Side-chain changes in a minibinder against an OmpR family response regulator

The target is a two-component OmpR family response regulator, also annotated as HydG, from Alphaproteobacteria: MTRRILIVEDETILMMVVAMAFEDHGFEVVTAPNGRRGLEAARTASIDAIVTDYMMPGLDGLEMLQALREEGVNTPAIMITAIPQDQLGLQGKPPFDRYMTKPYDEEQLVTTVKTMLDG

The starting binder has 71 residues: MSREEKIELVRKLFKILIRKIKKGNAKSEKYVRRFVRFLRKNFNKKEIKIFVMEQNNPESKSLFPQYLKAQ

Here is the predicted structure of the unmutated complex.
């Protein structure tokens, strides 16, 4: 069964690099250019994991995941940013399952998502 | 994202797409169209020609023949 990844990233060139890495590893990929489109995709598509950037104009990655959790959508998610997790000021349980800081390479990201899904 | 980081990603993506085209990967066509659109929105013809010529590869010329004609 092919697993489907939603990639939410407003930088088109980076999104393409990441999408192709996942496809090379046998995943199907759905892409969204912002948090609003990511929220819509996660609600309406069969998504096995969400990969989202944190800093996006409008609805950011944290806000998007929080909205999904409030709706009862518990799709495994990894959030990516340059900001260390302890500097986010989160209260309680975060709405993501994994957190990865930049810099990373796309193979590292694929591996992390695989462990998130297989665990 | 800095312009330098964006340029490095362009170079990386160019190499990836050329490899996929050489292998006949059917999914590469959608990424080529998106990549070309991205390049046209973010870079001028001179810059795009430089990216194409840096690859020193016949497949890169087939991706962007319109930019090679403007020599």
């Amino acid at each position: 069964m092919t697993r489907r990844i939603l990639i939410v990233e407003d930088e088109t060139i980076l999104m393409m690099v990441v999408a192709m890495a996942f496809e090379d590893h046998g995943f199907e990929v759905v892409t969204a250019p912002n948090g609003r489109r990511g929220l819509e995709a996660a609600r309406t598509a069969s998504i096995d994991a969400i990969v989202t950037d944190y800093m996006m104009p409008g609805l950011d990655g944290l806000e998007m995941l929080q909205a999904l959790r409030e709706e009862g959508v518990n799709t495994p998610a990894i959030m990516i940013t340059a900001i260390p997790q302890d500097q986010l000021g989160l209260q309680g349980k975060p709405p993501f399952d994994r957190y990865m800081t930049k810099p990373y390479d796309e193979e590292q990201l694929v591996t992390t998502v695989k462990t998130m899904l297989d665990g | 994202m800095s312009r330098e980081e964006k340029i490095e990603l362009v170079r990386k993506l160019f190499k990836i797409l050329i490899r996929k085209i050489k292998k006949g990967n059917a999914k590469s066509e959608k990424y080529v169209r998106r990549f070309v659109r991205f390049l046209r929105k973010n870079f001028n013809k001179k810059e795009i020609k430089i990216f194409v010529m840096e690859q020193n590869n016949p497949e890169s010329k087939s991706l962007f023949p319109q930019y090679l004609k403007a020599q």

The site is a mostly helical patch where target Ile13, Leu14, Met16, Val17, Ala19 and Met20 form a greasy strip, bordered by the acids Glu11, Glu23, Asp24 and Glu106. The binder covers the strip with Leu9, Val10, Leu13, Ile16 and Leu17 from its first helix and Tyr31, Phe35 and Phe38 from its second, while its lysines reach for the acidic rim.

All structures and binding outcomes here are computed, and none has been checked by experiment. Each round changes the working design, meaning the best one so far, and is judged against it.

Round 1 is R34T, and predicted binding is essentially unchanged. Arg34, on the binder's second helix, only grazes target Met15, Met16 and Thr31. Threonine settles against Met16, but binder Met1 and Leu13 give up some packing, and binder Lys27 replaces Lys30 as the partner of target Glu23. These shifts may simply cancel. Arg34 stays.

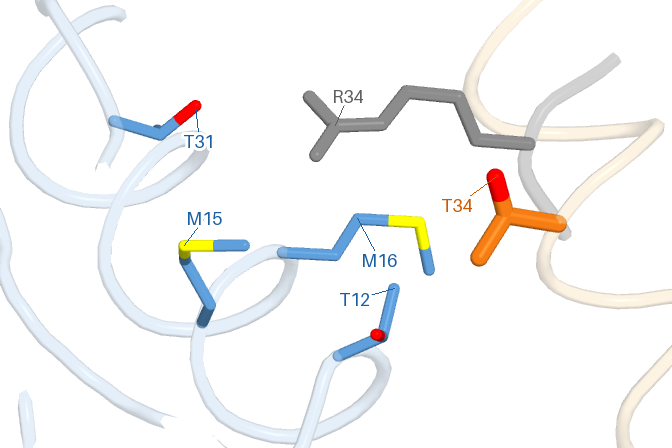
R34T near target Thr12, Met15, Met16 and Thr31, with the old side chain in gray, the new one in orange and target residues in blue. In every panel, a dashed line is a polar contact in that particular model; the discussion ignores those that don't recur across predictions.

Round 2, K20N, hardly moves predicted binding. Lys20, on the binder's first helix, lies against target Met20 and forms a salt bridge with Asp24. Asparagine keeps the packing but has no charge for the bridge. Binder Arg19 picks up target Asp24 instead, which plausibly covers the loss. The change is not kept.

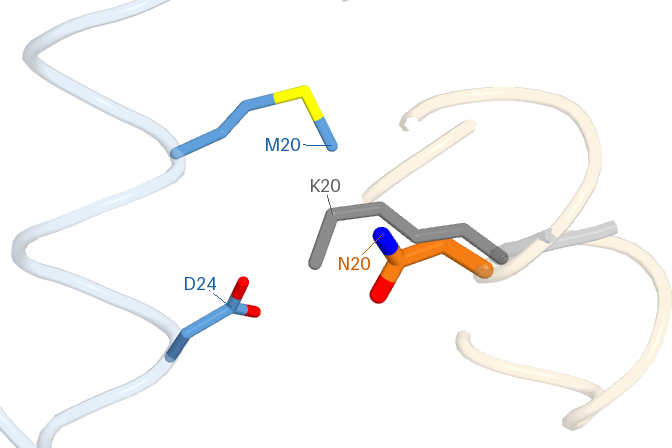
K20N beside target Met20 and Asp24.

In round 3, the L9F/K12R/F35S variant is predicted to bind far less tightly than the working design. Beforehand, binder Leu9 covers target Ile13 and Leu14, Lys12 touches Val17 and pairs with Glu106, and Phe35 covers Ile13 and Met16. The variant cannot be placed reliably, so its contacts are unknown. Crowding from the larger Phe9 and loss of the ring at 35 are both reasonable suspects, but the changes cannot be separated. All are dropped.

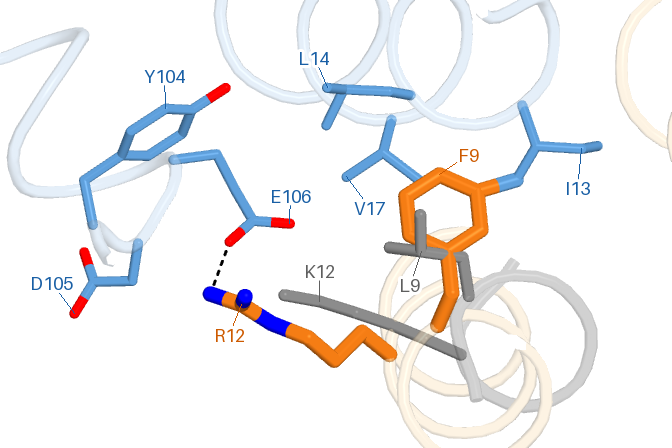
L9F and K12R with target Ile13, Leu14, Val17 and Glu106 among the residues drawn.

Round 4 tries F38I, which loses to the working design on predicted affinity. Phe38, on the binder's second helix, rests on target Ile13, while isoleucine reaches both Ile13 and Met16. Elsewhere, binder Lys6 and Arg34 gain packing and Leu13, Leu17 and Tyr31 lose some. Replacing a flat ring with a branched side chain may seat the helices less well, even though the position itself gains a neighbor. Phe38 stays.

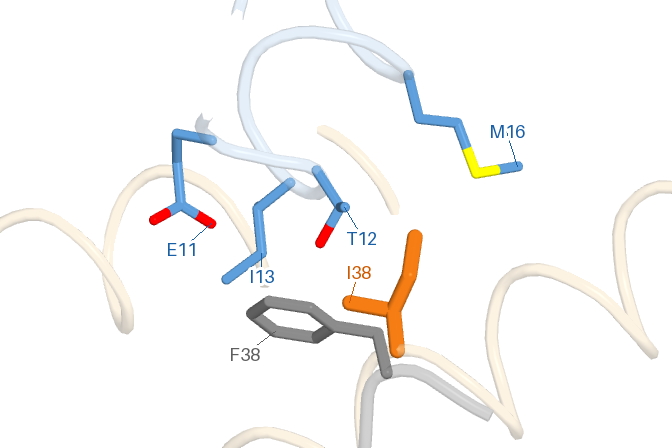
F38I facing target Glu11, Thr12, Ile13 and Met16.

Round 5 is L13A, a predicted improvement on the working design. Leu13, on the binder's first helix, sits over the middle of the strip, touching target Ile13, Met16, Val17 and Met20. Alanine reaches only Ile13, but binder Lys12 now also leans against target Glu106, and binder Lys27 pairs with target Glu23. One reading is that leucine is too bulky here and a methyl group lets the surrounding surfaces fit better. L13A is carried forward.

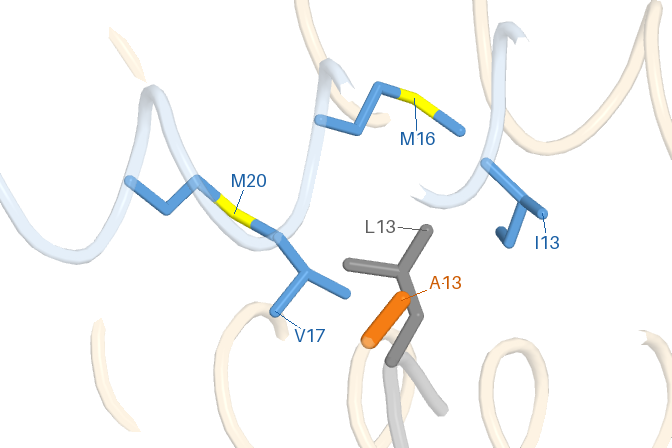
L13A over target Ile13, Met16, Val17 and Met20.

Round 6, K6N/L17M/K30H, severely impairs predicted binding. In the working design, binder Lys6 skims target Glu11 and Ile13, Leu17 touches Met20, and Lys30 forms a salt bridge with Glu23. No dependable arrangement emerges for the variant, so contacts cannot explain the drop. Removing positive charge near an acidic rim could contribute, as could a more flexible side chain at 17. The set is discarded.

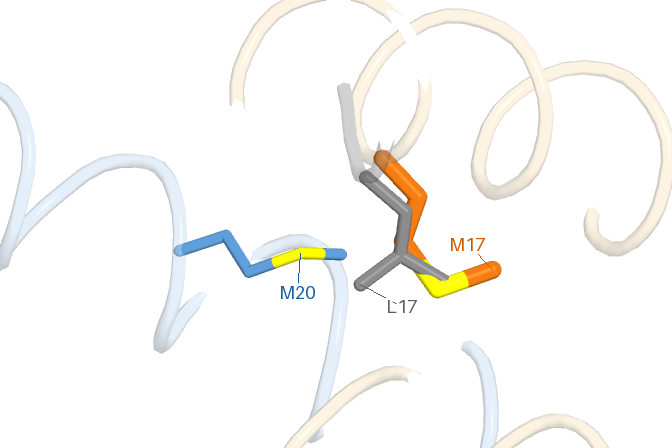
L17M next to target Met20.

In round 7, the Y31W variant is predicted to bind more tightly than the working design. Tyr31, on the binder's second helix, lies across target Met16, Ala19, Met20 and Glu23 and hydrogen bonds to Glu23. Tryptophan preserves all of this and extends to target Met15, while binder Phe38 gains contact with target Met16. The indole probably suits this spot because it offers the methionines a broader face while still supplying a hydrogen bond donor. Y31W joins the working design.

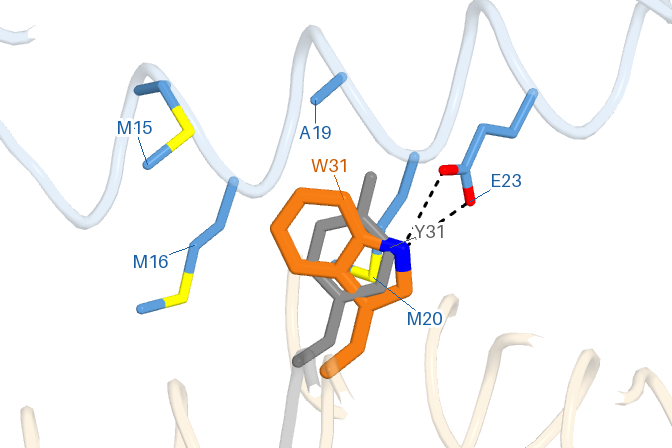
Y31W against target Met15, Met16, Ala19, Met20 and Glu23.

Round 8 tries K27W, which loses on predicted affinity. Lys27, on the binder's second helix, lies against target Glu23, and tryptophan does the same, so the contacts leave the result unexplained. A flexible positive side chain may just be a better neighbor for that acid than a large neutral ring. Lys27 stays.

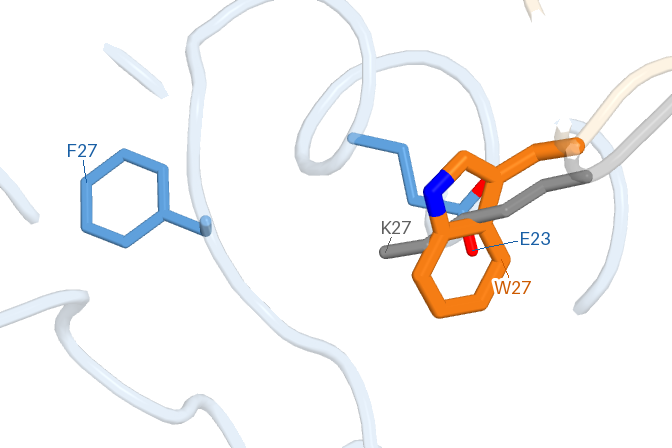
K27W near target Glu23 and Phe27.

Round 9 is K20S/R34K/F35D, a large step backward in predicted binding. Binder Lys20 at this stage touches target Met20 and bridges to Glu23 and Asp24, whereas serine scarcely reaches Asp24. Binder Lys34 gains packing against target Met16. Binder Asp35 loses the ring's contact with target Ile13 and puts a negative charge against Met16, which is likely costly, though nothing isolates its effect. New salt bridges from binder Arg19 and Lys23 to target Glu107 and Asp24 do not rescue the set, and it is dropped.

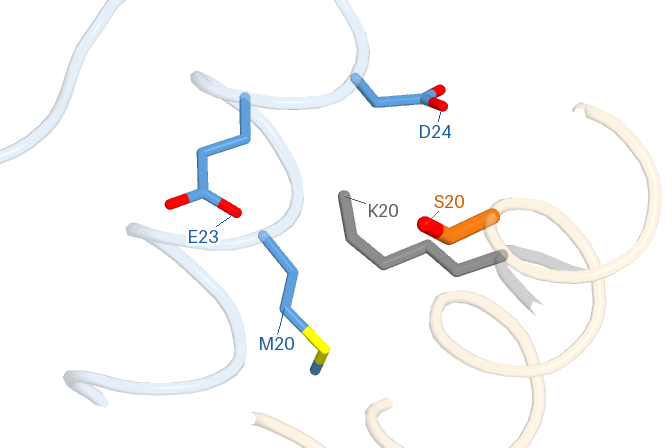
K20S beside target Met20, Glu23 and Asp24.

Round 10, K6S, leaves predicted binding about where it is. Lys6, early in the binder's first helix, now forms a salt bridge with target Glu11, and serine makes no lasting contact. The bridge seems to be worth little, as is common for charge pairs at an interface edge where water competes for both partners. Lys6 is retained.

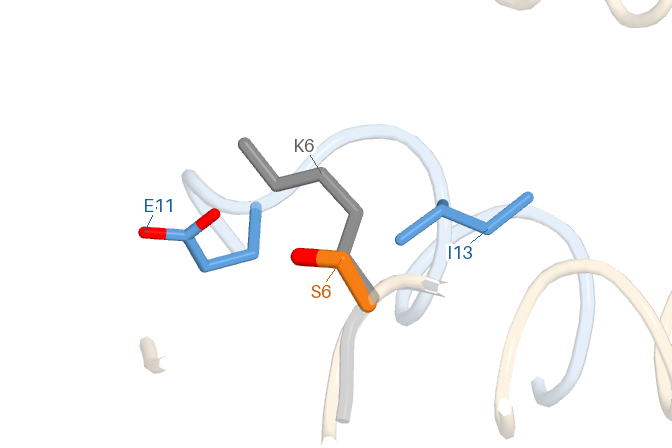
K6S near target Glu11 and Ile13.

In round 11, the W31R variant is predicted to bind much less tightly than the working design. Arginine forms a salt bridge with target Glu23 but gives up the indole's whole footprint across Met15, Met16, Ala19 and Met20. Binder Lys30 also loses its own bridge to that glutamate. Taken with the tyrosine result, this suggests that position 31 matters mainly for the nonpolar surface it covers. Trp31 stays.

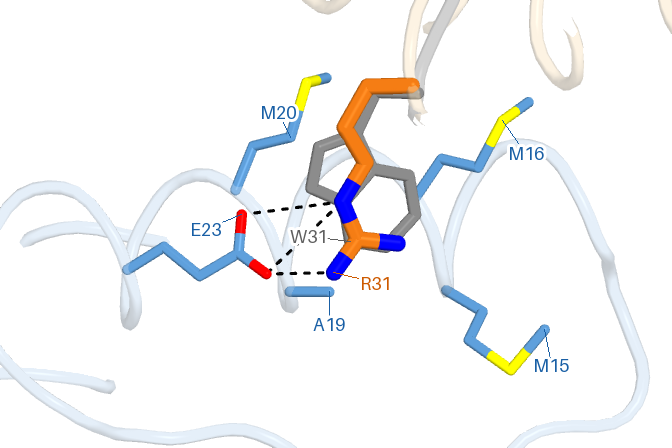
W31R against target Met15, Met16, Ala19, Met20 and Glu23.

Round 12 tries F38M, which falls behind the working design on predicted affinity. Binder Phe38 now touches target Thr12, Ile13 and Met16, and methionine lets go of Thr12. Binder Trp31 also slips off target Met15, and binder Phe35 off target Ile13. Since isoleucine fares poorly too, greasiness alone seems insufficient here, and a rigid ring may help position the second helix. The change is dropped.

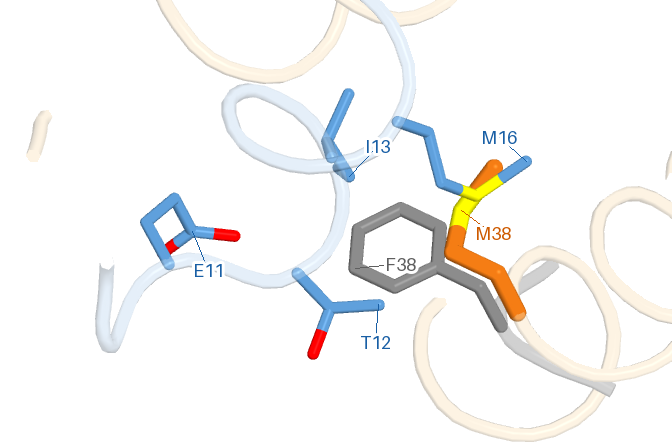
F38M facing target Glu11, Thr12, Ile13 and Met16.

Round 13 is I16T/R34M/F38Y, and predicted binding improves on the working design. On the binder's first helix, Thr16 keeps isoleucine's contact with target Met20. On the second, Met34 nestles against target Thr12, Met15 and Met16, where arginine makes only glancing contact. Binder Tyr38 stays on target Thr12 and Ile13, leaves Met16, and adds a hydrogen bond to Glu11. The new packing and the hydrogen bond are both plausible contributors, but no change can be credited individually. All three are carried forward.

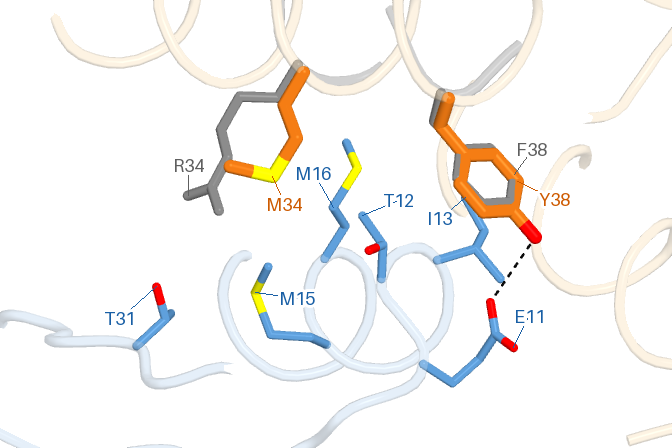
F38Y and R34M with target Glu11, Thr12, Ile13, Met15, Met16 and Thr31.

Round 14, N44T, makes no real difference to predicted binding. Position 44 lies in a binder loop, and neither asparagine nor threonine holds a contact with the target. A swap between small polar residues away from the site presumably has little to act on. Asn44 stays.

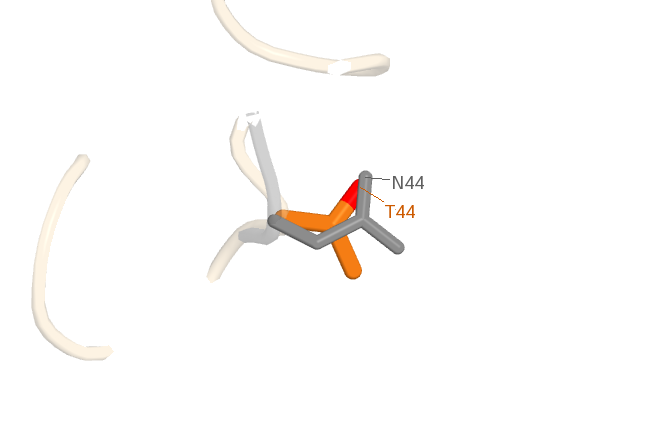
N44T, with no target residue close enough to draw.

In round 15, the K20Y variant is expected to bind far more weakly than the working design. It removes the binder lysine that lies along target Met20 and pairs with Glu23 and Asp24, and the resulting complex is too uncertain to read contacts from. Neutral asparagine is tolerated here in the starting design, so lost charge may not be the whole story. The bulk of the ring could also be at fault. Lys20 is kept.

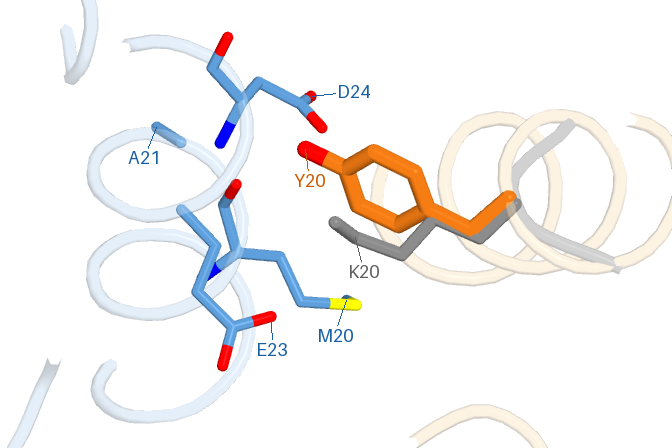
K20Y, laid onto the earlier design's pose, near target Met20, Ala21, Glu23 and Asp24.

Round 16 tries K27T, which roughly ties with the working design on predicted affinity. Binder Lys27 by now only brushes target Glu23. Threonine sits against it and makes a hydrogen bond, and binder Leu17 gains contact with target Met20. The added contacts bring no clear benefit, perhaps because a hydrogen bond at the rim mostly replaces one to water. The change is not kept.

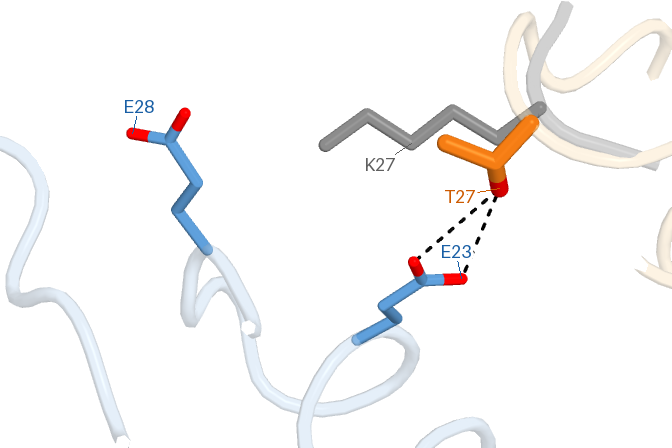
K27T near target Glu23 and Glu28.

The best design overall is the one from round 13, carrying L13A/I16T/Y31W/R34M/F38Y. It is predicted to bind far better than the start, and its interface is modelled with confidence. Its sequence is: MSREEKIELVRKAFKTLIRKIKKGNAKSEKWVRMFVRYLRKNFNKKEIKIFVMEQNNPESKSLFPQYLKAQ

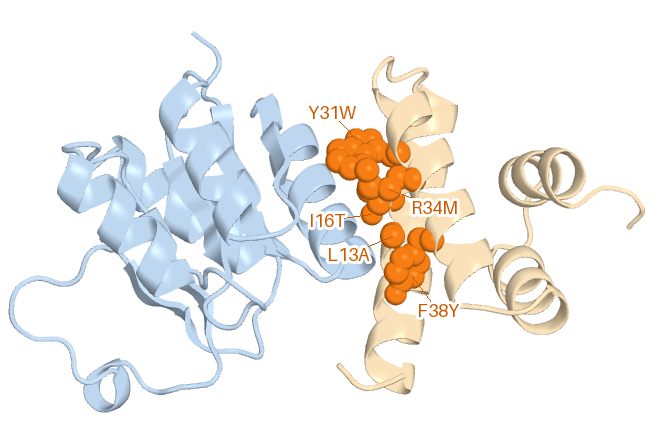
The whole final complex, with the target in pale blue, the binder in pale orange and the side chains that differ from the start as orange spheres.

For this target, the predictions favor a binder that covers the methionine-rich strip with well-fitted nonpolar side chains. On the binder's second helix, that means a broad aromatic at 31, with tryptophan the best tried, spanning target Met15, Met16, Ala19 and Met20 and donating a hydrogen bond to Glu23. They also favor a ring at 38, over target Thr12 and Ile13. Tyrosine there, methionine at 34 and threonine at 16 are supported as a group. Binder Phe35 looks worth keeping, although it is only ever replaced alongside other changes.

On the binder's first helix, the predictions prefer small alanine to leucine at 13, with Leu9 and Val10 supplying packing around target Ile13. Binder Lys12, Arg19 and Lys20 meet the rim formed by target Glu106, Asp24 and Glu23, while positions 6, 27 and 44 tolerate small polar replacements. The changes to avoid, going by these predictions, are arginine at 31, isoleucine or methionine at 38, bulky aromatics at 20 or 27, and probably a polar or acidic residue at 35.